Scientist: The target is an HTH deoR-type domain-containing protein from Pediococcus: MTFKERQALRKQATIELNLGNIGEYEKLMRKAREANPDYETPLEKFWGSNNVKVVKRRKMVKELVEAGWDKKEIIERCGATDTTIRKDIRILKEIGTIKDKQEIS

The starting antibody Fv is: VH: QITLKESGPTLVKPTQTLTLTCTFSGFPFNTASVEISWIRQPPGKALEWLASILHRVPPANNPSLKSRLTVTKDTSKNQVVLTMTNMDPVDTATYYCARTHRSRGSRSGFDVWGQGTLVTVSS VL: DIQMTQSPSSLSTSVGDRVTITCRASQGIRNAVAWYQQKPGKAPKLLIYAASNLQSGVASRFSGSGSGTDFTFTISSLQPEDVATYFCQQNSRLSPTFGQGTKLEIK

Here is the predicted structure of the unmutated complex.
């Protein structure tokens, strides 16, 4: 889904909100967010973080996981603790940024 | 065809800064499955890893040299650049760039190397 | 750093002989070992990766085995073109390290 298509969803969602259709508003906003996880401007709104360093680290973690790096290697390369990297991977899986097929193999 | 080629000066005076460029072709450098490294070999001695760089992730530098090393990339030119400060005669070596890759979680060794460039550090 | 200690440092043998070179890691590295061939004035050539996997385009007389700390590289029947220096490399850690090499010659 393109940026323009997502923007159209958000515009329609605003129309639904103004009409009092809260459920349809939430559905459209969720669809727009899910269509491009890397575009999502309010990443700092999820898990309570506005921290630029956390977002940058999670982008690196995603890239490394998708390239088949193991957790020990990711910890060393990112210079973060085992606990921190485990949390990052868990969160990224929960929000769908890391796909299930990386988990199963 | 996959290739790497080192370019830069072959003679450097002590204390000067060395800048070497690795120009690559024949493979994408747009995921963390491909990593480009700088490796040197003093005459008659073992290979020594200097630094590695990949997509979206900061470079890794050999801890024994890390304050002297800077590695950058220019993906529009298919280039990786090594800068090494405060050169000394003990840094005389052949400098290589080489690549590794990952497939299905398996990391290769350094499967493609440049031909290398001899850098002599002398007054 | 993980040190890679190679044995022997040099070896002189005959065409057709079996050649064995060993490499010991200072810490356990599972199977994260590669073996290289280097001829004078040339860049290294990858022969074996992940301890036992033959690199594409490499002759089947080359093989590797081992895990943990002890690794073996074998040439089943030495050929004249195999005169070179051979060395191992660990890639289990961020900072790869190399063995000092084994110079192989023909009598």
């Amino acid at each position: 889904m393109t940026f323009k298509e997502r923007q159209a969803l958000r515009k329609q969602a605003t129309i639904e909100l103004n009409l009092g259709n809260i459920g349809e508003y939430e559905k459209l906003m969720r669809k727009a967010r899910e269509a491009n996880p890397d575009y999502e401007t309010p990443l700092e709104k999820f898990w309570g973080s506005n921290n630029v360093k956390v977002v940058k680290r999670r982008k690196m973690v995603k890239e490394l996981v998708e390239a088949g790096w193991d957790k020990k290697e990711i910890i060393e390369r990112c210079g973060a603790t085992d606990t921190t990297i485990r949390k990052d991977i868990r969160i990224l899986k929960e929000i769908g940024t890391i796909k299930d097929k990386q988990e199963i193999s | 065809q996959i290739t790497l080629k080192e370019s830069g000066p072959t003679l450097v005076k002590p204390t000067q800064t060395l800048t070497l460029t690795c120009t690559f072709s024949g493979f994408p450098f747009n995921t963390a499955s491909v990593e480009i490294s700088w490796i040197r070999q003093p005459p008659g001695k073992a290979l020594e890893w200097l630094a590695s760089i990949l997509h979206r992730v900061p470079p890794a530098n050999n801890p024994s040299l890390k304050s002297r090393l800077t590695v950058t990339k220019d993906t529009s030119k298919n280039q990786v650049v090594l800068t090494m400060t405060n050169m000394d005669p003990v840094d005389t070596a052949t400098y290589y760039c080489a690549r590794t890759h990952r497939s299905r979680g398996s990391r290769s060794g350094f499967d493609v190397w440049g031909q290398g460039t001899l850098v002599t550090v002398s007054s | 750093d993980i040190q890679m200690t190679q044995s022997p440092s040099s070896l002189s043998t005959s065409v057709g002989d079996r050649v064995t070179i060993t490499c010991r890691a200072s810490q356990g590295i599972r199977n994260a070992v590669a073996w290289y061939q280097q001829k004078p004035g040339k860049a290294p050539k990858l022969l074996i990766y992940a301890a036992s996997n033959l690199q594409s385009g490499v002759a089947s007389r080359f093989s590797g085995s081992g895990s943990g700390t002890d690794f073996t590289f074998t040439i089943s029947s030495l050929q004249p073109e195999d005169v070179a220096t051979y060395f191992c490399q660990q890639n289990s850690r961020l900072s790869p390290t190399f063995g000092q090499g084994t110079k192989l010659e023909i009598k």

Colleague: All structures and outcomes here are computed, not measured, with each effect judged by comparing predicted interfaces.

Scientist: I number each chain sequentially, marking heavy and light residues H: and L: and leaving target residues bare. What does H:H55R/H:P59W/H:R102V do?

Colleague: In CDR-H2, H:H55 rests on E63 and H:P59 grazes R77. H:R102 in CDR-H3 lies against W69 and forms a salt bridge with E73. The mutant scores far below the start and has no reliable pose. Valine cannot keep that bridge, though any of the swaps could be responsible.

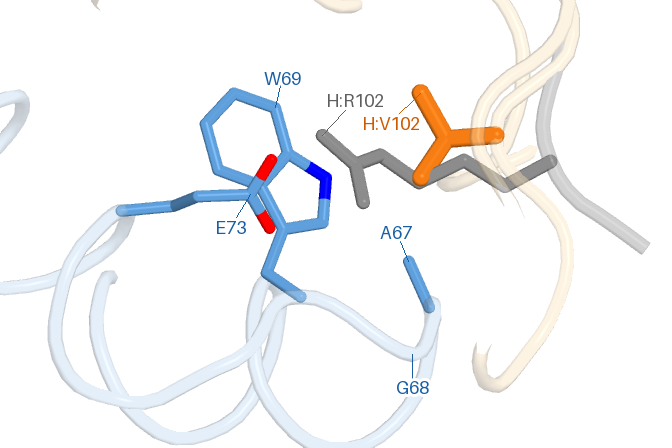
H:R102V is laid onto the earlier pose near A67, G68, W69 and E73, with the old side chain gray, the new one orange and target residues blue. Here and below, any dashes link polar atoms that lie close in one sampled model; the text goes by what most predictions agree on, which may be fewer bonds.

Scientist: What about H:T31Y in CDR-H1?

Colleague: The threonine only brushes E63. This one scores below the start. Tyrosine packs against and hydrogen-bonds to E66, and H:H55 gains a hydrogen bond to E63, but the backbone of H:A32 loses its own bond to E63. That backbone bond may be worth more than the additions.

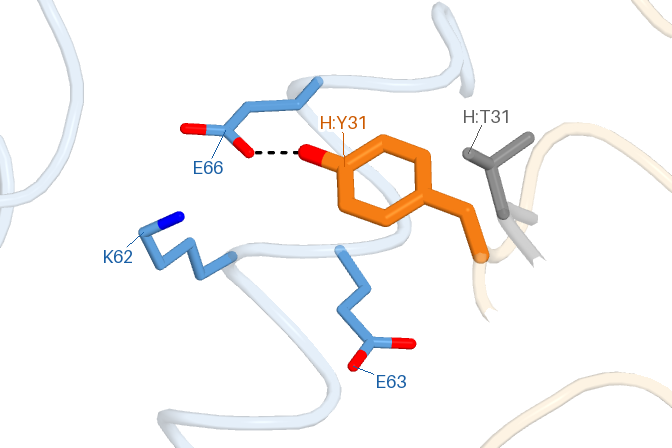
H:T31Y is shown with K62, E63 and E66.

Scientist: And H:N30F/H:R107Y?

Colleague: H:N30 in CDR-H1 has slight contact with E63, as H:R107 in CDR-H3 does with E73. The pair scores below the start. No dependable pose emerges, so it is only a guess that aromatic rings suit these acidic surroundings less well.

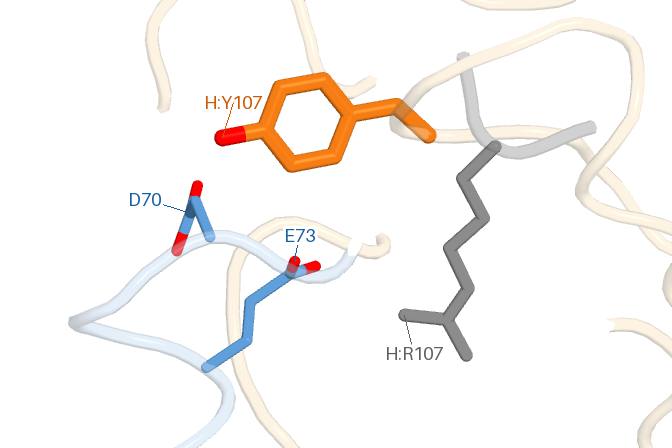
H:R107Y is overlaid on the earlier pose beside D70 and E73.

Scientist: How does L:R93K in CDR-L3 fare?

Colleague: The arginine makes a salt bridge with E76. The mutant scores about level with the start, which remains the current lead. Lysine gives up that bridge and sits near the similarly charged K72, while L:R30 gains a bridge to D70. The changes may offset each other.

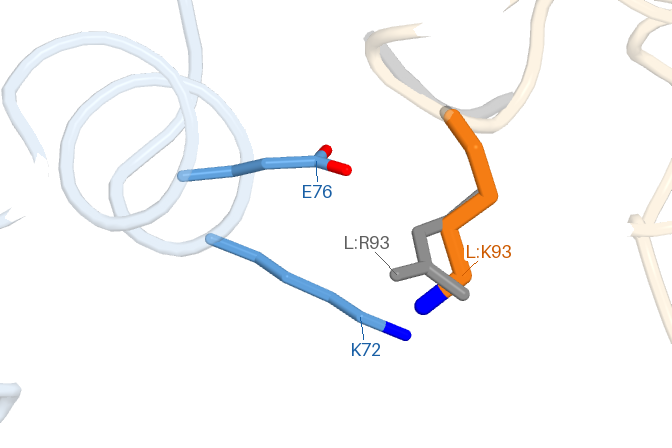
L:R93K appears with K72 and E76.

Scientist: What happens with H:A60Y/L:L94H?

Colleague: H:A60 in CDR-H2 and L:L94 in CDR-L3 both lean on R77, and the leucine also makes a backbone hydrogen bond with E76. This scores below the current lead. Tyrosine still meets R77, but histidine retains only a faint touch on E76, so losing the leucine's contacts is the likelier cost.

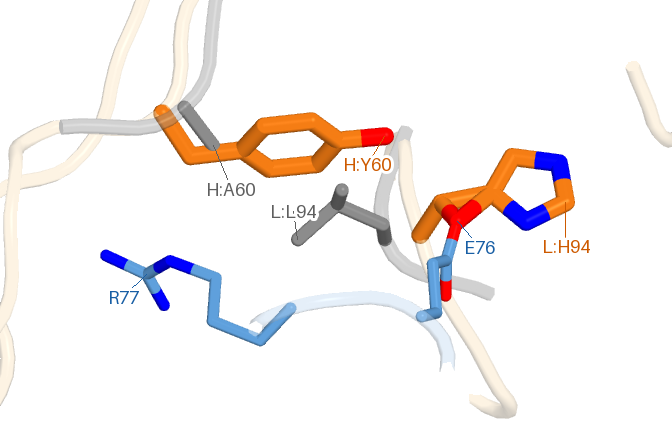
L:L94H and H:A60Y are drawn with E76 and R77.

Scientist: And H:A32E/H:R102V?

Colleague: H:A32 in CDR-H1 nestles against E63 and L64, with backbone hydrogen bonds to E63 and W69. H:R102 holds W69 and E73. The mutant scores far below the current lead and cannot be placed confidently. Glutamate may crowd the site and repel E63, but its effect is inseparable from the arginine's removal.

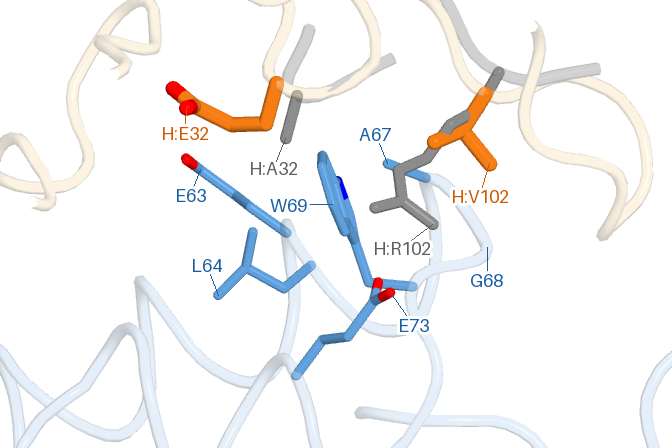
H:A32E and H:R102V are shown among E63, L64, A67, G68, W69 and E73.

Scientist: What of H:L54Y/H:V57D/H:G105Q?

Colleague: In CDR-H2, H:L54 contacts W69, and H:V57 contacts M60, L64 and R77. H:G105 in CDR-H3 skims G68. The result is roughly a tie, so the current lead stays. The pose shifts: tyrosine spans L64, W69 and R77, aspartate hardly reaches R77, and glutamine finds no stable partner. H:P58 and L:L94 lose their backbone bonds, perhaps balanced by new contacts from the tyrosine, H:E35, H:H55 and H:R56.

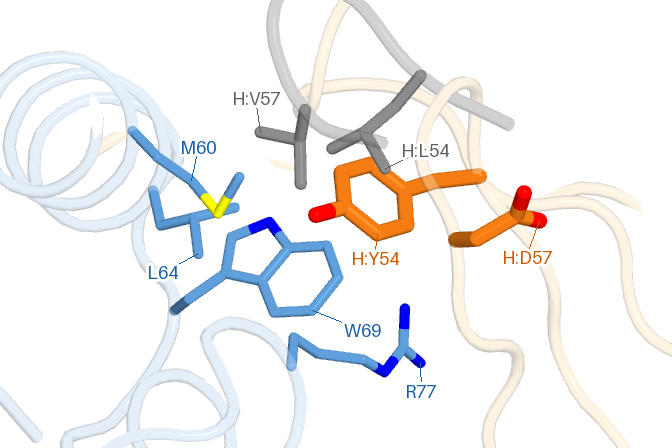
H:L54Y and H:V57D appear with M60, L64, W69 and R77.

Scientist: What does H:E35L do?

Colleague: This CDR-H1 glutamate forms a salt bridge with R77. Leucine scores far below the current lead, with no trustworthy pose. Since the swap comes alone, it points to the glutamate as an anchor, probably because it balances the charge of an arginine that several binder residues pack around.

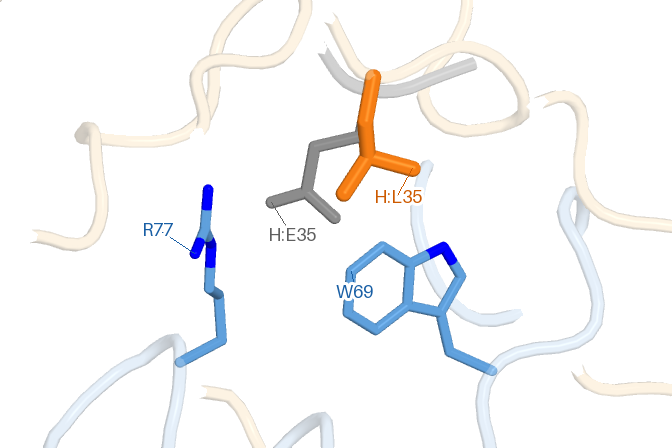
H:E35L is shown beside W69 and R77.

Scientist: And L:S92D?

Colleague: This CDR-L3 serine has no lasting contact with the target. The mutant scores above the start and becomes the current lead. Aspartate forms a salt bridge with K72, while L:R30 pairs with D70 and H:V57 reaches E63. Giving K72 an opposite charge is the likely benefit.

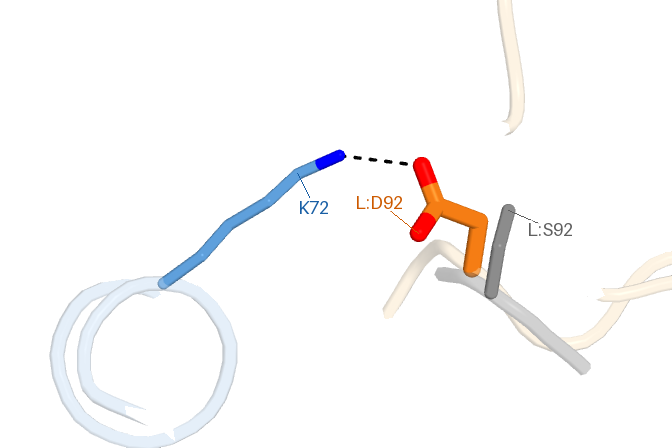
L:S92D is drawn with K72.

Scientist: With that carried forward, how does H:R56Y/H:R102N/L:L94R do?

Colleague: H:R56 in CDR-H2 rests on E63, H:R102 engages W69 and E73, and L:L94 holds E76 and R77. It scores far below the current lead. Without a credible pose the cause is uncertain, but it removes positive charges beside acidic residues and adds one near R77.

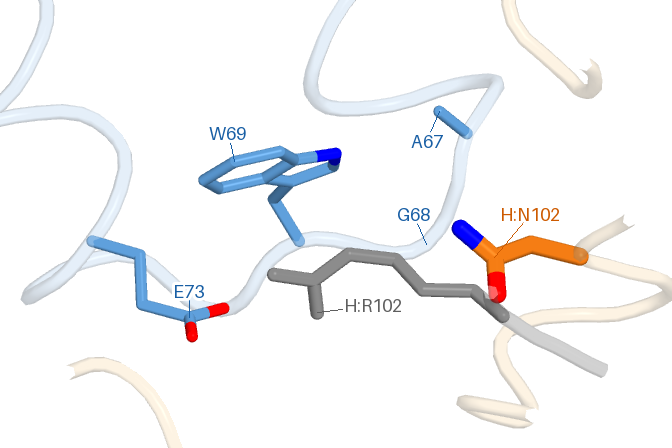
H:R102N appears with A67, G68, W69 and E73.

Scientist: What about H:H55Y/H:R107K?

Colleague: In the current lead, H:H55 only grazes E63, and H:R107 bridges to E73. The mutant scores about the same and is not kept. Tyrosine settles against E63 as H:R56 loses that contact, and lysine preserves the bridge, so it looks like an even exchange.

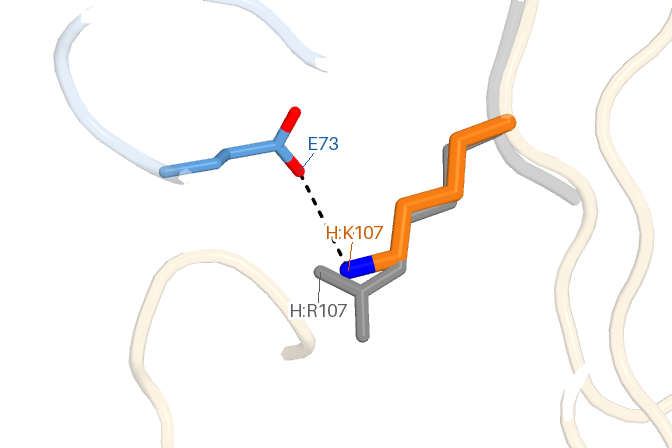
H:R107K is shown with E73.

Scientist: And H:A32G/L:N91Y/L:S95R?

Colleague: H:A32 packs against E63 and has its backbone bonds to E63 and W69. Neither CDR-L3 residue steadily touches the target. This scores above the current lead and replaces it. Glycine keeps both bonds, H:V57 trades E63 for M60, and the new light-chain residues still lack steady target contacts. The contacts do not explain the gain or single out a swap.

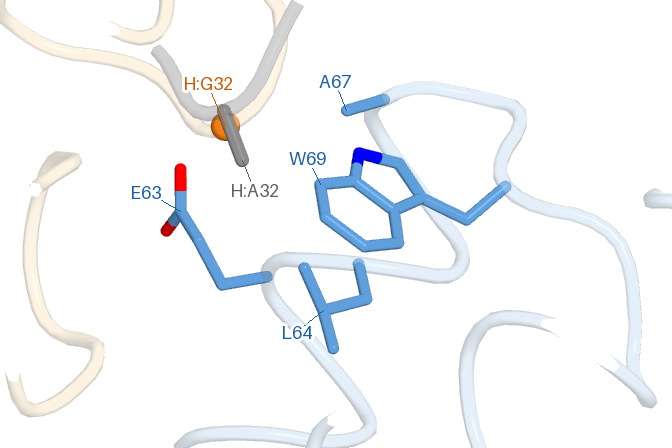
H:A32G is drawn among E63, L64, A67 and W69.

Scientist: From there, what does H:S33V/L:A32K do?

Colleague: H:S33 in CDR-H1 just brushes A67, and L:A32 in CDR-L1 has no regular partner. The pair scores above the current lead, and both swaps carry forward. Valine packs against A67 and lysine lightly touches D70. H:E35 gains contact with W69, though H:R107 loses its E73 bridge. Closer nonpolar packing may help, but neither swap is tested alone.

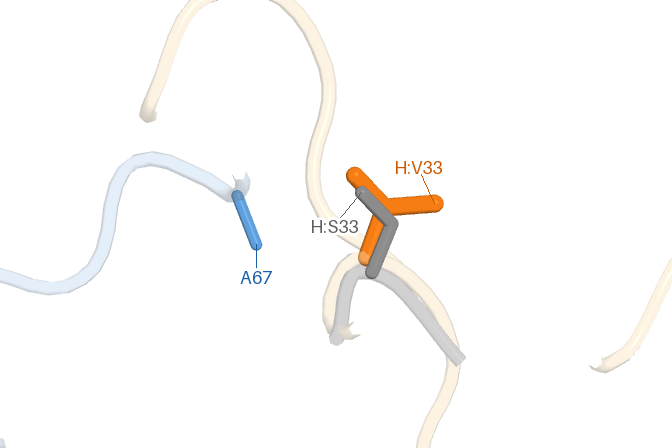
H:S33V appears beside A67.

Scientist: How about H:E35I/H:L54F/L:D92Q?

Colleague: H:E35 and H:L54 both lie against W69, while H:E35 bridges to R77 and L:D92 to K72. The mutant scores far below the current lead and yields no convincing pose. Removing both acids plausibly explains it, in keeping with H:E35L, and the phenylalanine's effect is unknown.

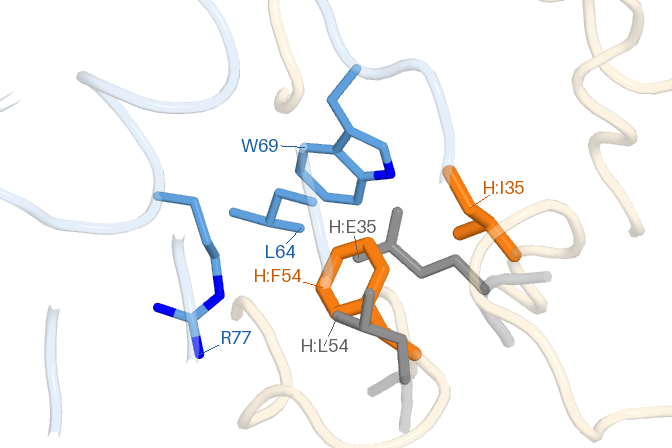
H:L54F and H:E35I are shown with L64, W69 and R77.

Scientist: And H:G32A/H:H55Y/H:A60I?

Colleague: H:G32 makes the backbone bonds to E63 and W69, H:H55 skims E63, and H:A60 meets R77. This scores on a par with the current lead, which stays. Alanine keeps the bonds, isoleucine keeps R77, and tyrosine has no steady contact. H:L54 gains R77 as H:E35 loses W69. Either small residue seems acceptable at H:32, so glycine need not explain the earlier gain.

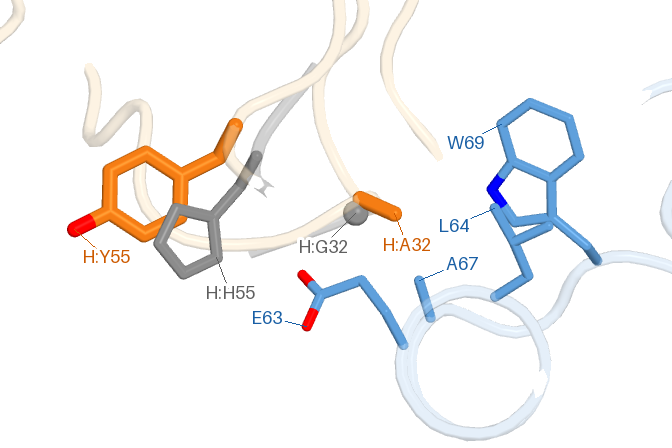
H:G32A and H:H55Y are drawn with E63, L64, A67 and W69.

Scientist: What comes of H:H55N/H:G105Q?

Colleague: Their contacts are marginal, H:H55 with E63 and H:G105 with G68. The mutant scores far below the current lead. Neither new residue holds the target. Although H:T31 gains E63, H:G32 loses its bond there, H:V33 leaves A67, and H:E35 leaves W69. The cost may be an indirect disturbance of CDR-H1. H:G105Q also appears in an earlier tie, so it cannot simply take the blame.

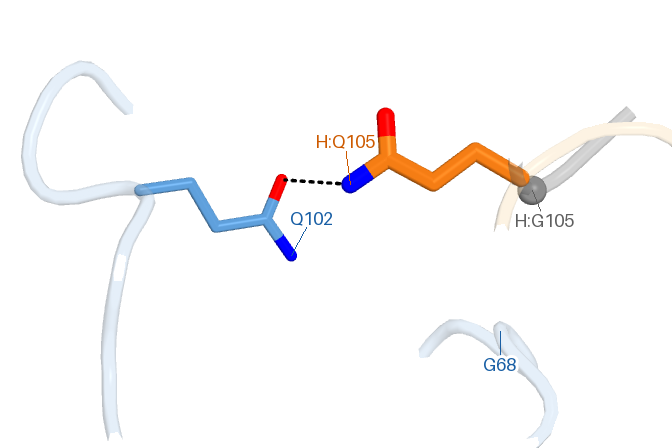
H:G105Q appears with the target's G68 and Q102.

Scientist: What about H:R56F/H:P59Q/H:R102Y?

Colleague: H:R56 lies on E63, H:P59 grazes R77, and H:R102 has its W69 packing and E73 bridge. This scores far below the current lead. The new residues keep similar contacts, but tyrosine offers E73 only a hydrogen bond. H:E35 loses W69, while L:K32 gains a bridge to D70. The drop suggests that positive charge near E63 or E73 matters beyond packing.

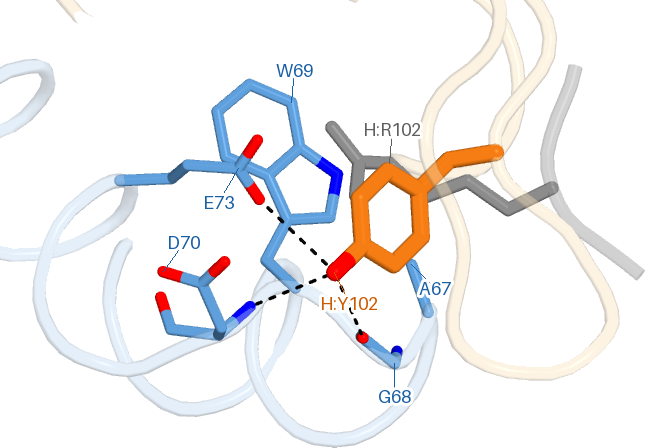
H:R102Y is shown among A67, G68, W69, D70 and E73.

Scientist: And H:L54M/H:H55Y/L:D92S?

Colleague: H:L54 rests on W69, H:H55 brushes E63, and L:D92 packs and pairs with K72. The mutant scores far below the current lead. Methionine reaches W69 and R77, tyrosine has no stable partner, and serine merely skims E76. H:T31 gains E63, but CDR-H1 again loses its E63 backbone bond and its packing on A67 and W69. Those losses and the missing K72 bridge probably both contribute.

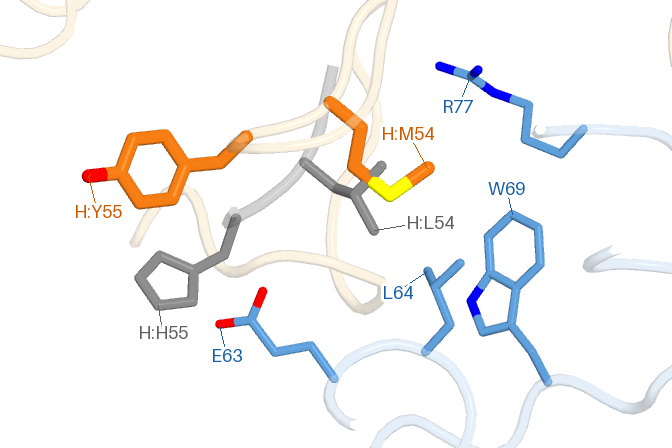
H:L54M and H:H55Y are drawn with E63, L64, W69 and R77.

Scientist: Which design is best overall?

Colleague: The one carrying H:A32G/H:S33V/L:A32K/L:N91Y/L:S92D/L:S95R. It scores far above the start, and its interface is predicted with moderate confidence. Its sequence is: VH: QITLKESGPTLVKPTQTLTLTCTFSGFPFNTGVVEISWIRQPPGKALEWLASILHRVPPANNPSLKSRLTVTKDTSKNQVVLTMTNMDPVDTATYYCARTHRSRGSRSGFDVWGQGTLVTVSS VL: DIQMTQSPSSLSTSVGDRVTITCRASQGIRNKVAWYQQKPGKAPKLLIYAASNLQSGVASRFSGSGSGTDFTFTISSLQPEDVATYFCQQYDRLRPTFGQGTKLEIK

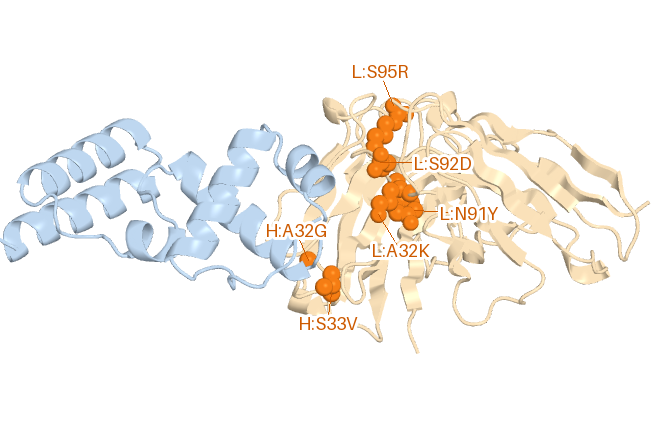
The whole final complex has the target in pale blue and the binder in pale orange, with side chains that differ from the start as orange spheres.

Scientist: What does this target want from a binder?

Colleague: The predictions favor matched charges around a nonpolar patch. Single swaps give the clearest evidence, supporting acids at H:35, facing R77, and L:92, facing K72. Arginine at H:102, against W69 and E73, also looks important: every mutant lacking it falls far, though always with other swaps present.

They also favor glycine or alanine at H:32, with backbone bonds to E63 and W69. The packing comes from H:V33 on A67, H:L54 on W69, H:V57 and H:P58 over L64 and M60, and H:A60 and L:L94 on R77. Avoid stripping the paired charges or disturbing how CDR-H1 sits, and be wary of large aromatics at its edge, where added contacts do not ensure stronger predicted binding.